# Substitutions in a minibinder against an AraC family regulator

The target was an AraC family transcriptional regulator from Burkholderiales, possibly a single domain of it.

Target sequence: MPHGTRPIEIEQVQYQPSGESALDLEVFSMSDLRRRVPRAHLQRHHRYDFHMFVHVRRGICRAVVDFSHIECGAGSLLTIRPGQVHRFGPGSRWDANLLLFRPELLQVSQGEERLQMHELIDALPGHLRLDRSTGRFLADTLARLEEECALDAGQPLLNWLLQSELATLVTRLHIFHAEQQPSAGTSSDASERFRLFKRLLDAKVHQWHHVSRYAHAMGCSEKTLTRICSAVAGVGAKAFIASRLALEAKRLLVHTEMPISAIAQRLGFDEATNFTKFFRGIEGCTPSDFRRQFDVSL

Starting binder sequence: GLEDVEIEAYIFSSPNSLEIFVEIYDAETDELLFSLAYDSLNPGNDPEESLRRLEELAERVDDEEILEEVRFAIDILRRWIERNR

Co-folded model of the target and the binder:
């Protein structure tokens, strides 16, 4: 991360959603980012607390997002969510327009259905190959957002405008994505209960390692939860929980310099040896070996 | 052969990983003419196919400085493949 004498670092603008008229949304190009940040910093693994959409305009974007490799060309949209660990490849000649926004901007409604935007974004894949009309819609939306960020309007009204534009964009992207999907045989009840499980898991995985705690909180049996996970995610509940815990461990191993024992403690393991056994069982290597593979400074 | 081109190349090698990136651009139009990214941590990357693609590139390149960079990447990848047979 660049820290020099410049107070206008992207992280500071995007990490400080204060009531002091700082906007929770920014649009700029990858070329602009490269001018502000040394190449070595761009090639490190990053973990942000905001959303990032990458609309590729030219060349080939290569990225690793949560340890999955993604390659996409012009007209593609890459989505990176808060908490995901990501790294862009070394190429300097591809370009994209970036949309960065804090999750608070998605809390748009006072009504009982206010939480739908988070679910729509969560349903999007990590990357989408857009058709021409959807790509134009996205490009036009980004241009409007950039202009609207410069409006001299009161904060509640400006925030409402930005929220409305984001809601339209997210909805349009979801509609496009849904058109690409074959009809699913999964019931709406199972999908709803799986979404509840995922919310609990995201909030509690560092404390709750066992299926029984999630099943109890959901008011169902472990067998029922496992059936829901198998139907919606294709794996049983125990495996799903273990994978999510391992993912959090991998994020900490790569994004931080925390000692292995501190990571174990953060993730709710009584002893580092229990964490190491767990991690080796899932990943096939020790936490230290995993960190070493991804540390470009070694 | 490829004339009037620019190369962007990056190689990172450690005991447990290898990353090779090579792109060739038309110097006048900035058009991307060749792109290869090999990452040993990416199970979708085939090192033998990556090697074949670099060898084919080397046959097309006329600029001696660029050819030296391509040959260096080829040598690194060949050693990696032999080490991990």
């Amino acid at each position: 991360m660049p820290h020099g004498t410049r107070p206008i670092e992207i992280e500071q603008v995007q990490y400080q959603p204060s009531g002091e008229s700082a906007l929770d949304l920014e649009v700029f190009s990858m070329s602009d980012l490269r001018r502000r940040v040394p190449r070595a910093h761009l090639q490190r693994h990053h973990r942000y607390d905001f959303h990032m959409f990458v609309h590729v305009r030219r060349g080939i974007c290569r990225a690793v997002v949560d340890f999955s490799h993604i390659e996409c060309g012009a007209g593609s949209l890459l989505t990176i969510r808060p908490g995901q660990v990501h790294r862009f490849g070394p190429g300097s000649r591809w370009d994209a327009n970036l949309l960065l926004f804090r999750p608070e901007l998605l809390q748009v409604s006072q009504g009982e259905e206010r939480l739908q935007m988070h679910e729509l974004i969560d349903a999007l894949p990590g990357h989408l190959r857009l058709d021409r009309s959807t790509g134009r819609f996205l490009a036009d939306t980004l241009a409007r957002l950039e202009e609207e960020c410069a409006l001299d309007a009161g904060q509640p009204l400006l925030n409402w405008l930005l929220q409305s534009e984001l809601a339209t964009l997210v909805t349009r992207l979801h509609i496009f994505h849904a058109e690409q999907q074959p009809s699913a045989g999964t019931s709406s009840d199972a999908s709803e209960r799986f979404r509840l499980f995922k919310r609990l898991l995201d909030a509690k995985v560092h404390q709750w390692h066992h299926v029984s705690r999630y099943a109890h909180a959901m008011g169902c049996s472990e067998k029922t939860l496992t059936r829901i996970c198998s139907a919606v995610a294709g794996v049983g509940a125990k495996a799903f929980i273990a994978s999510r815990l391992a993912l959090e461990a991998k994020r900490l191993l790569v994004h931080t310099e925390m000692p292995i024992s501190a990571i174990a403690q953060r993730l709710g393991f009584d002893e580092a040896t229990n964490f190491t056994k767990f991690f080796r069982g899932i990943e096939g290597c020790t936490p230290s070996d995993f960190r070493r593979q991804f540390d470009v400074s070694l | 052969g490829l004339e009037d081109v620019e190369i962007e190349a990056y190689i990172f090698s450690s005991p447990n990983s290898l990353e090779i990136f090579v792109e060739i651009y038309d110097a006048e139009t900035d058009e991307l003419l060749f792109s290869l990214a090999y990452d040993s941590l990416n199970p979708g990357n085939d090192p033998e196919e990556s090697l074949r693609r670099l060898e084919e590139l080397a046959e097309r390149v006329d600029d001696e400085e660029i050819l030296e960079e391509v040959r260096f990447a080829i040598d690194i990848l060949r050693r990696w493949i032999e080490r991990n047979r």

All structures and changes in binding described here came from computation, not measurement.

## 1. F12Y and G44R

Binder F12, on the first strand, lay against target V296, while binder G44, in a loop, had no lasting contact. With F12Y and G44R in place, predicted binding was stronger than for the starting design, and this variant became the parent for further substitutions.

Y12 now rested on target G4 and I8, and R44 found no steady partner. The ring's new setting may have helped, but neither substitution was tested alone.

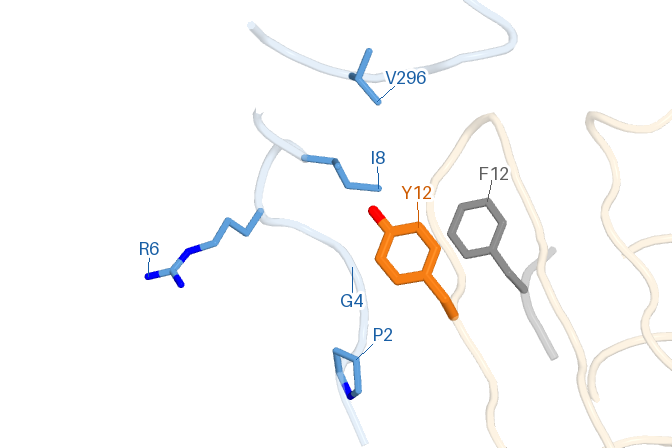
F12Y near target G4, I8 and V296, with the old side chain gray, the new one orange and target residues blue. Only one of the repeated predictions is pictured each time, with dashes for its possible hydrogen bonds; some don't hold up in repeat predictions, and the text doesn't count them.

## 2. Y10E

Binder Y10, also on the first strand, touched target M1 and P90. Y10E reduced predicted engagement relative to the parent and was dropped.

The glutamate kept P90, formed a salt bridge with target R39, and hydrogen-bonded to Q43 and the G91 backbone. In this parent, those bonds perhaps did not repay the cost of losing the ring and stripping water from a carboxylate.

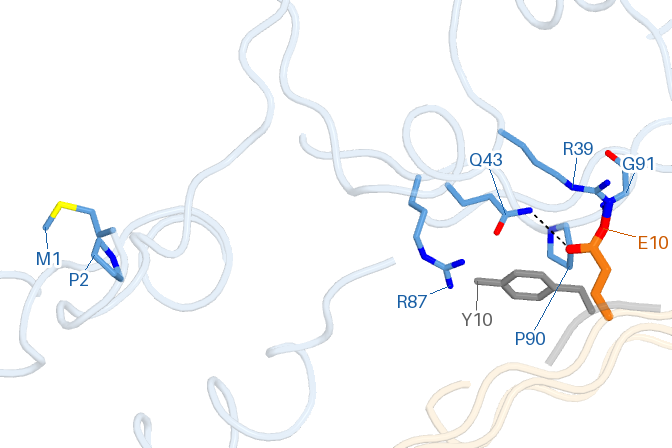
Y10E among target M1, R39, Q43, P90 and G91.

## 3. A9L and R44N

The binder's first-strand A9 only grazed target M1, and its loop residue R44 had no regular partner. The double variant was predicted to associate far less readily than the parent.

It could not be placed reliably on the target, and this step alone could not apportion the blame.

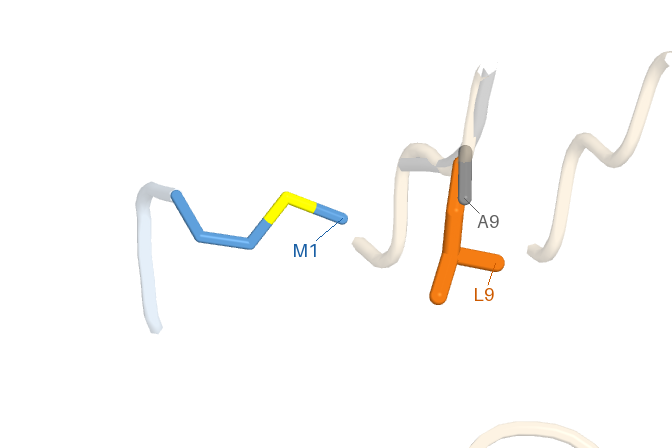
A9L overlaid on the parent's pose, beside target M1.

## 4. E23Y and Y25T

On the binder's second strand, E23 formed a salt bridge with target R62, and Y25 lay against target R93. With both replaced, computed binding deteriorated sharply.

No dependable pose emerged. Removing a countercharge from one arginine and a broad ring from another could each have contributed.

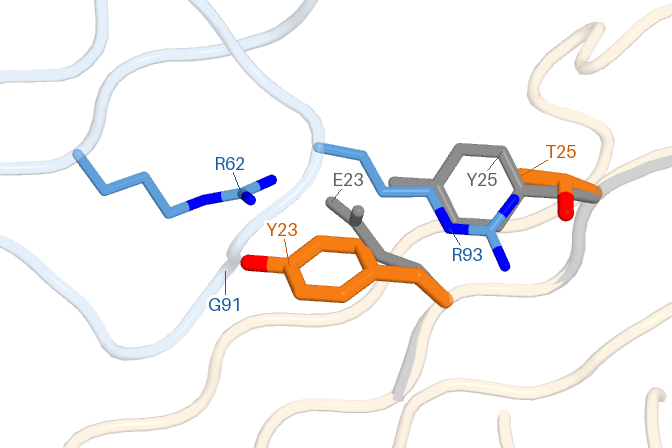
E23Y and Y25T on the parent's pose, with target R62, G91 and R93.

## 5. E19W

Binder E19, on the second strand, paired with target R87. With E19W, the binder's modelled hold loosened greatly.

The binding geometry was uncertain. Tryptophan may have been unable to settle where it could compensate for the lost salt bridge.

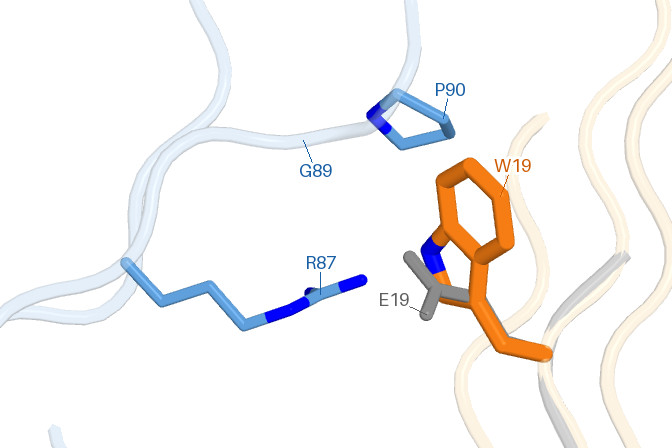
E19W overlaid on the parent's pose, near target R87, G89 and P90.

## 6. A9L

This step changed only binder A9, with its marginal contact to target M1. With A9L in place, binding was predicted to be far weaker than the parent's.

Again there was no reliable pose, so A9L sufficed for a loss like that in step 3. The slight target contact did not explain it. Because side chains alternate along a strand, leucine may have crowded the binder's own core on the face opposite E8 and Y10.

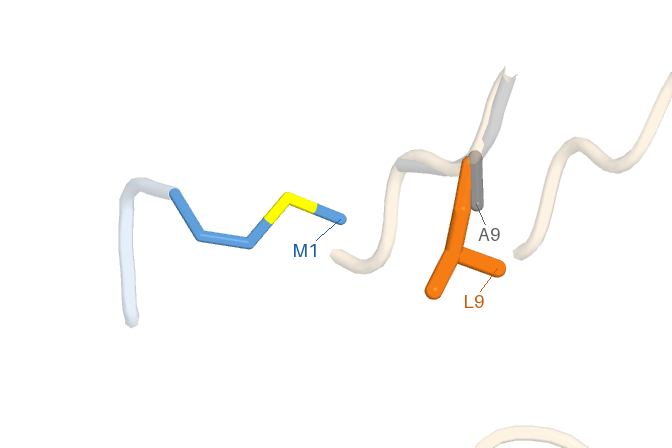
A9L and target M1, superimposed using the parent's pose.

## 7. D30G and L41P

In the binder's loops, D30 formed salt bridges with target R58 and R93, and L41 nestled against target Q293 and F294. Together, D30G and L41P greatly reduced predicted engagement.

The variant had no convincing placement. Glycine removes the charge and adds flexibility, while proline restricts the backbone and offers less reach than leucine; either could have been responsible.

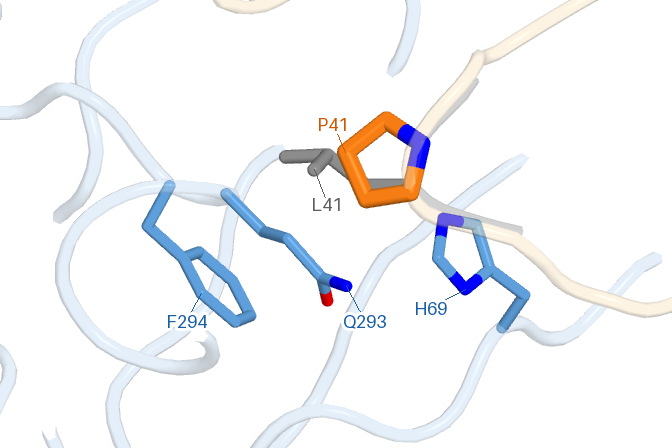
L41P on the parent's pose, beside target H69, Q293 and F294.

## 8. Y12R and D30T

Binder Y12 rested on target G4 and I8, while binder D30 paired with target R58 and R93. The Y12R and D30T variant was expected to associate much less readily than the parent.

Its position was unresolved. Adding a positive charge while removing a negative one plausibly suited this arginine-rich surface poorly, though the lost ring might also have mattered.

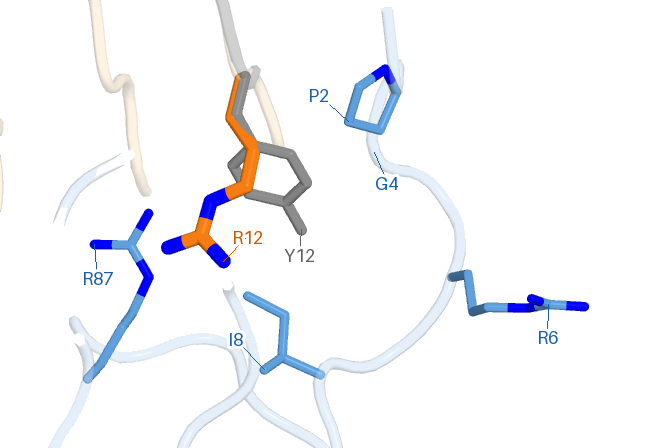
Y12R overlaid on the parent's pose, among target G4, R6, I8 and R87.

## 9. E19F

Phenylalanine replaced binder E19, the partner of target R87. Relative to the parent, predicted binding deteriorated severely.

No trustworthy contacts could be assigned. A wholly nonpolar ring presumably offered too little in exchange for the carboxylate.

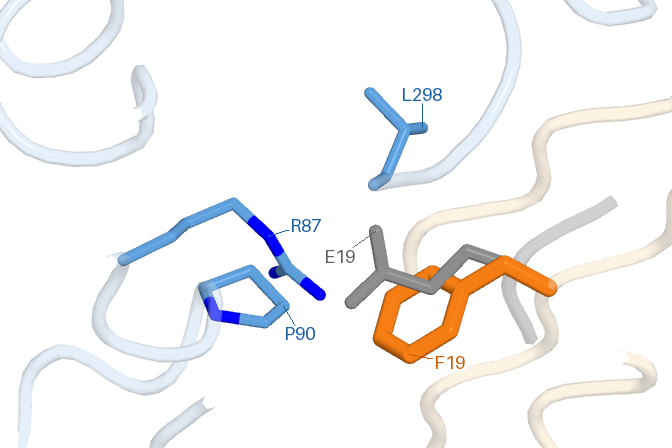
E19F with target R87, P90 and L298.

## 10. E19Y

Tyrosine next replaced binder E19, removing the same salt bridge to target R87. With E19Y, the computed hold was essentially unchanged, and the parent was retained.

Y19 lay against target P90 and L298. Binder Y10 gained contact with L298 and a hydrogen bond to the target S297 backbone, and binder Y12 reached target V296. These additions apparently offset the lost pairing. The hydroxyl may explain why tyrosine fared better than the other aromatics, although the contacts showed no specific role for it.

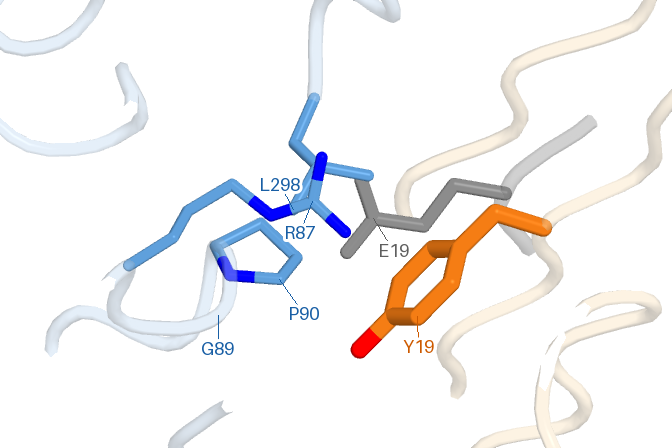
E19Y beside target R87, G89, P90 and L298.

## 11. E8T

On the binder's first strand, E8 paired with target R39, lay across G91 and S92, and hydrogen-bonded to both the backbone and side chain of S92. With E8T in place, predicted binding was much weaker.

No pose was well supported. Threonine, shorter and neutral, probably could not maintain that network.

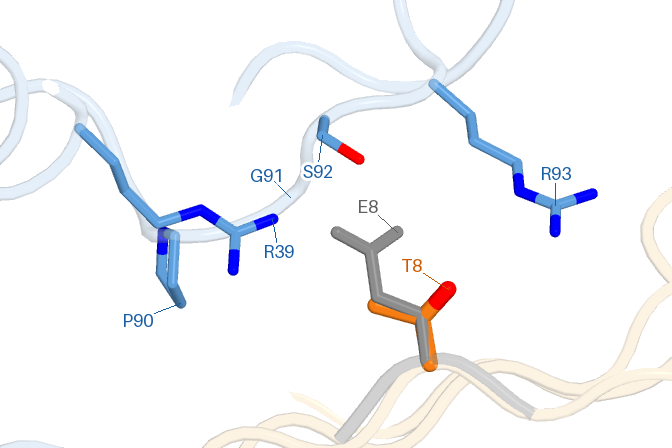
E8T on the parent's pose, near target R39, G91, S92 and R93.

## 12. E8R

This substitution reversed the charge of binder E8, which contacted target R39, G91 and S92. Its effect was a large reduction in modelled engagement.

The placement was again unreliable. Arginine had ample length but would likely repel target R39 and R93. Together with E8T, this suggested that the carboxylate itself mattered.

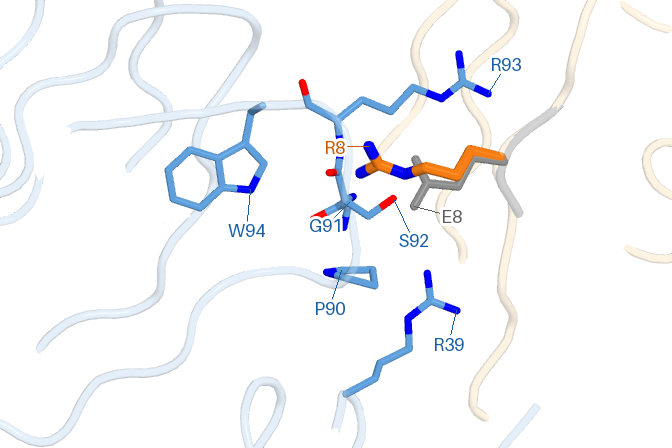
E8R overlaid on the parent's pose, with target R39, S92, R93 and W94.

## 13. F21L and A37W

Binder F21, on the second strand, covered target P90 and G91; binder A37, on the third, touched target R62. The variant carrying F21L and A37W was predicted to associate more readily and became the parent.

The pose shifted. W37 spread across target R62, V64, H69 and E71, while L21 touched R62 and P90. Binder Y10 gained a hydrogen bond to target Q43, and binder Y12 and E19 reached target V296 and P90, respectively. The indole may have filled space left by alanine, with the smaller leucine making room, but their contributions were not separated.

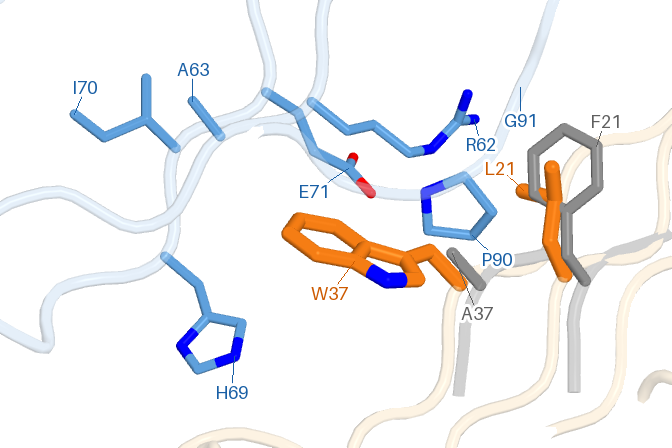
F21L and A37W among target R62, H69, E71, P90 and G91.

## 14. Y10E

In the current parent, binder Y10 touched target Q43 and P90 and hydrogen-bonded to Q43. With Y10E, predicted binding improved, and the substitution was carried forward.

As in step 2, E10 paired with target R39, touched P90 and bonded to the G91 backbone. Here the pose shifted: binder Y12 left target V296 to contact and hydrogen-bond with Q43, and binder W37 reached target P90. The same substitution had thus produced opposite outcomes. Possibly, with L21 and W37 present, neighbouring rings could take over the packing that Y10 had supplied.

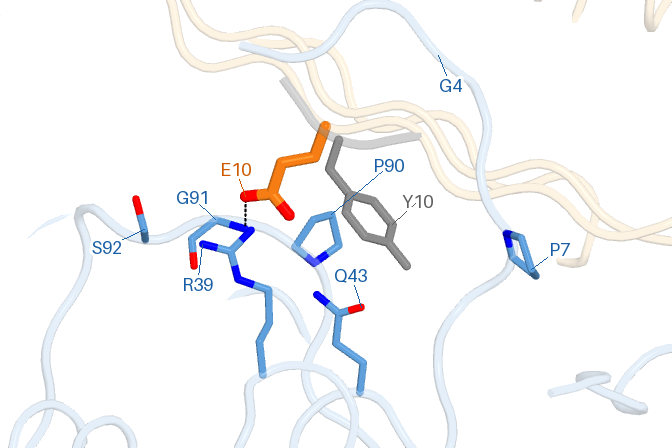
Y10E near target R39, Q43, P90, G91 and S92.

## 15. L32I and I76Y

The binder's loop residue L32 leaned on target I60, and its second-helix I76 brushed target T5. With both substitutions, the predicted hold stayed about the same, so neither was kept.

I32 touched target G59 as well as I60, while Y76 had no persistent partner. Binder E8 gained packing against target R93, and binder Y12 lost its packing against target Q43. These small exchanges seemed to balance.

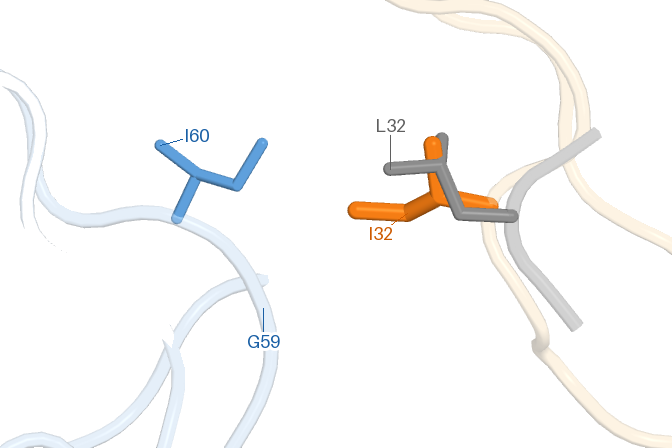
L32I beside target G59 and I60.

## 16. E19K

Binder E19 now touched target P90 while still pairing with R87. With E19K in place, computed binding was far weaker than the parent's.

No credible pose was found. Lysine probably turned attraction to R87 into repulsion, without the compensating contacts seen with tyrosine.

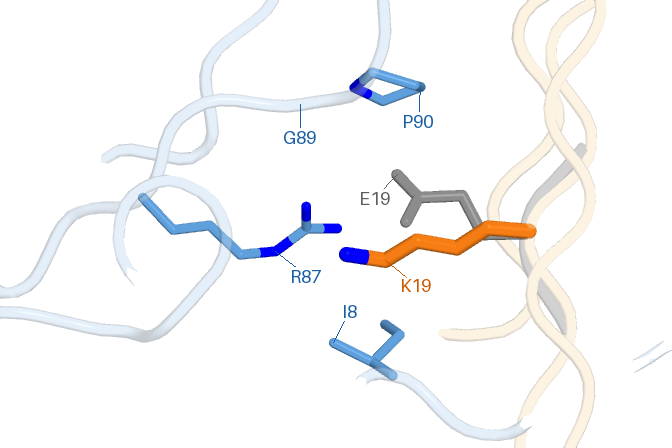
E19K on the parent's pose, near target I8, R87 and P90.

## 17. S14K and D39Q

The binder's first-strand S14 had no stable contact. Its third-strand D39 lay against target H69, hydrogen-bonded to it, and formed a salt bridge with target R87. S14K with D39Q sharply reduced predicted engagement.

The complex could not be modelled with confidence. Losing the charge beside R87 was a plausible cause, but the added lysine could not be excluded.

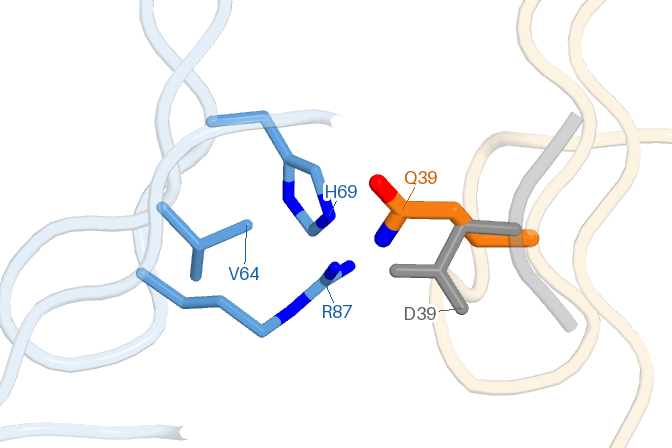
D39Q with target V64, H69 and R87.

## The final design and the target's preferences

The best design came from step 14 and carried Y10E, F12Y, F21L, A37W and G44R. It was predicted to bind far better than the start, with a confidently modelled interface.

Final binder sequence: GLEDVEIEAEIYSSPNSLEILVEIYDAETDELLFSLWYDSLNPRNDPEESLRRLEELAERVDDEEILEEVRFAIDILRRWIERNR

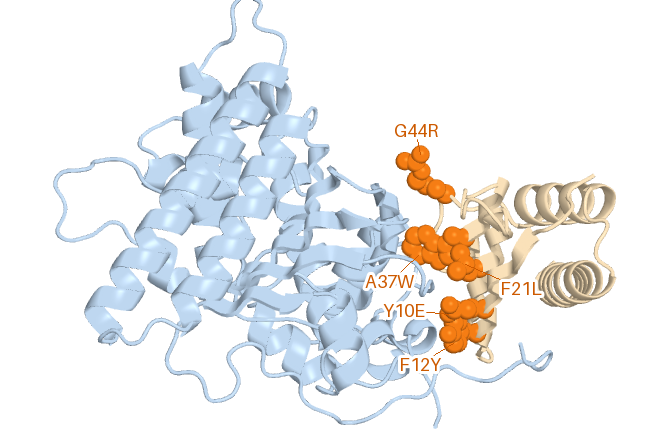
The whole final complex, with the target pale blue, the binder pale orange and side chains that differ from the start as orange spheres.

The predictions favored an acidic binder sheet facing the target's arginines. Binder E6, E8 and the loop residue D30 paired with target R93, E10 with target R39, E23 with target R62, and E19 and D39 with target R87. The case for a carboxylate was clearest at position 8, which also hydrogen-bonded to target S92. Position 19 tolerated tyrosine, and glutamate at position 10 helped only in the parent containing L21 and W37.

Among those charges, the models favored a large aromatic at binder position 37 together with leucine at 21, covering the target around R62, H69 and P90. Binder tyrosines at 12 and 25 met target Q43 and R93, respectively, while aliphatic side chains at 32 and 41 met target I60 and F294.

The predictions argued against positive charge at binder positions 8 and 19, threonine at 8, phenylalanine or tryptophan at 19, and leucine at 9. They also favored keeping E23, D30 and D39, although these were replaced only alongside other substitutions.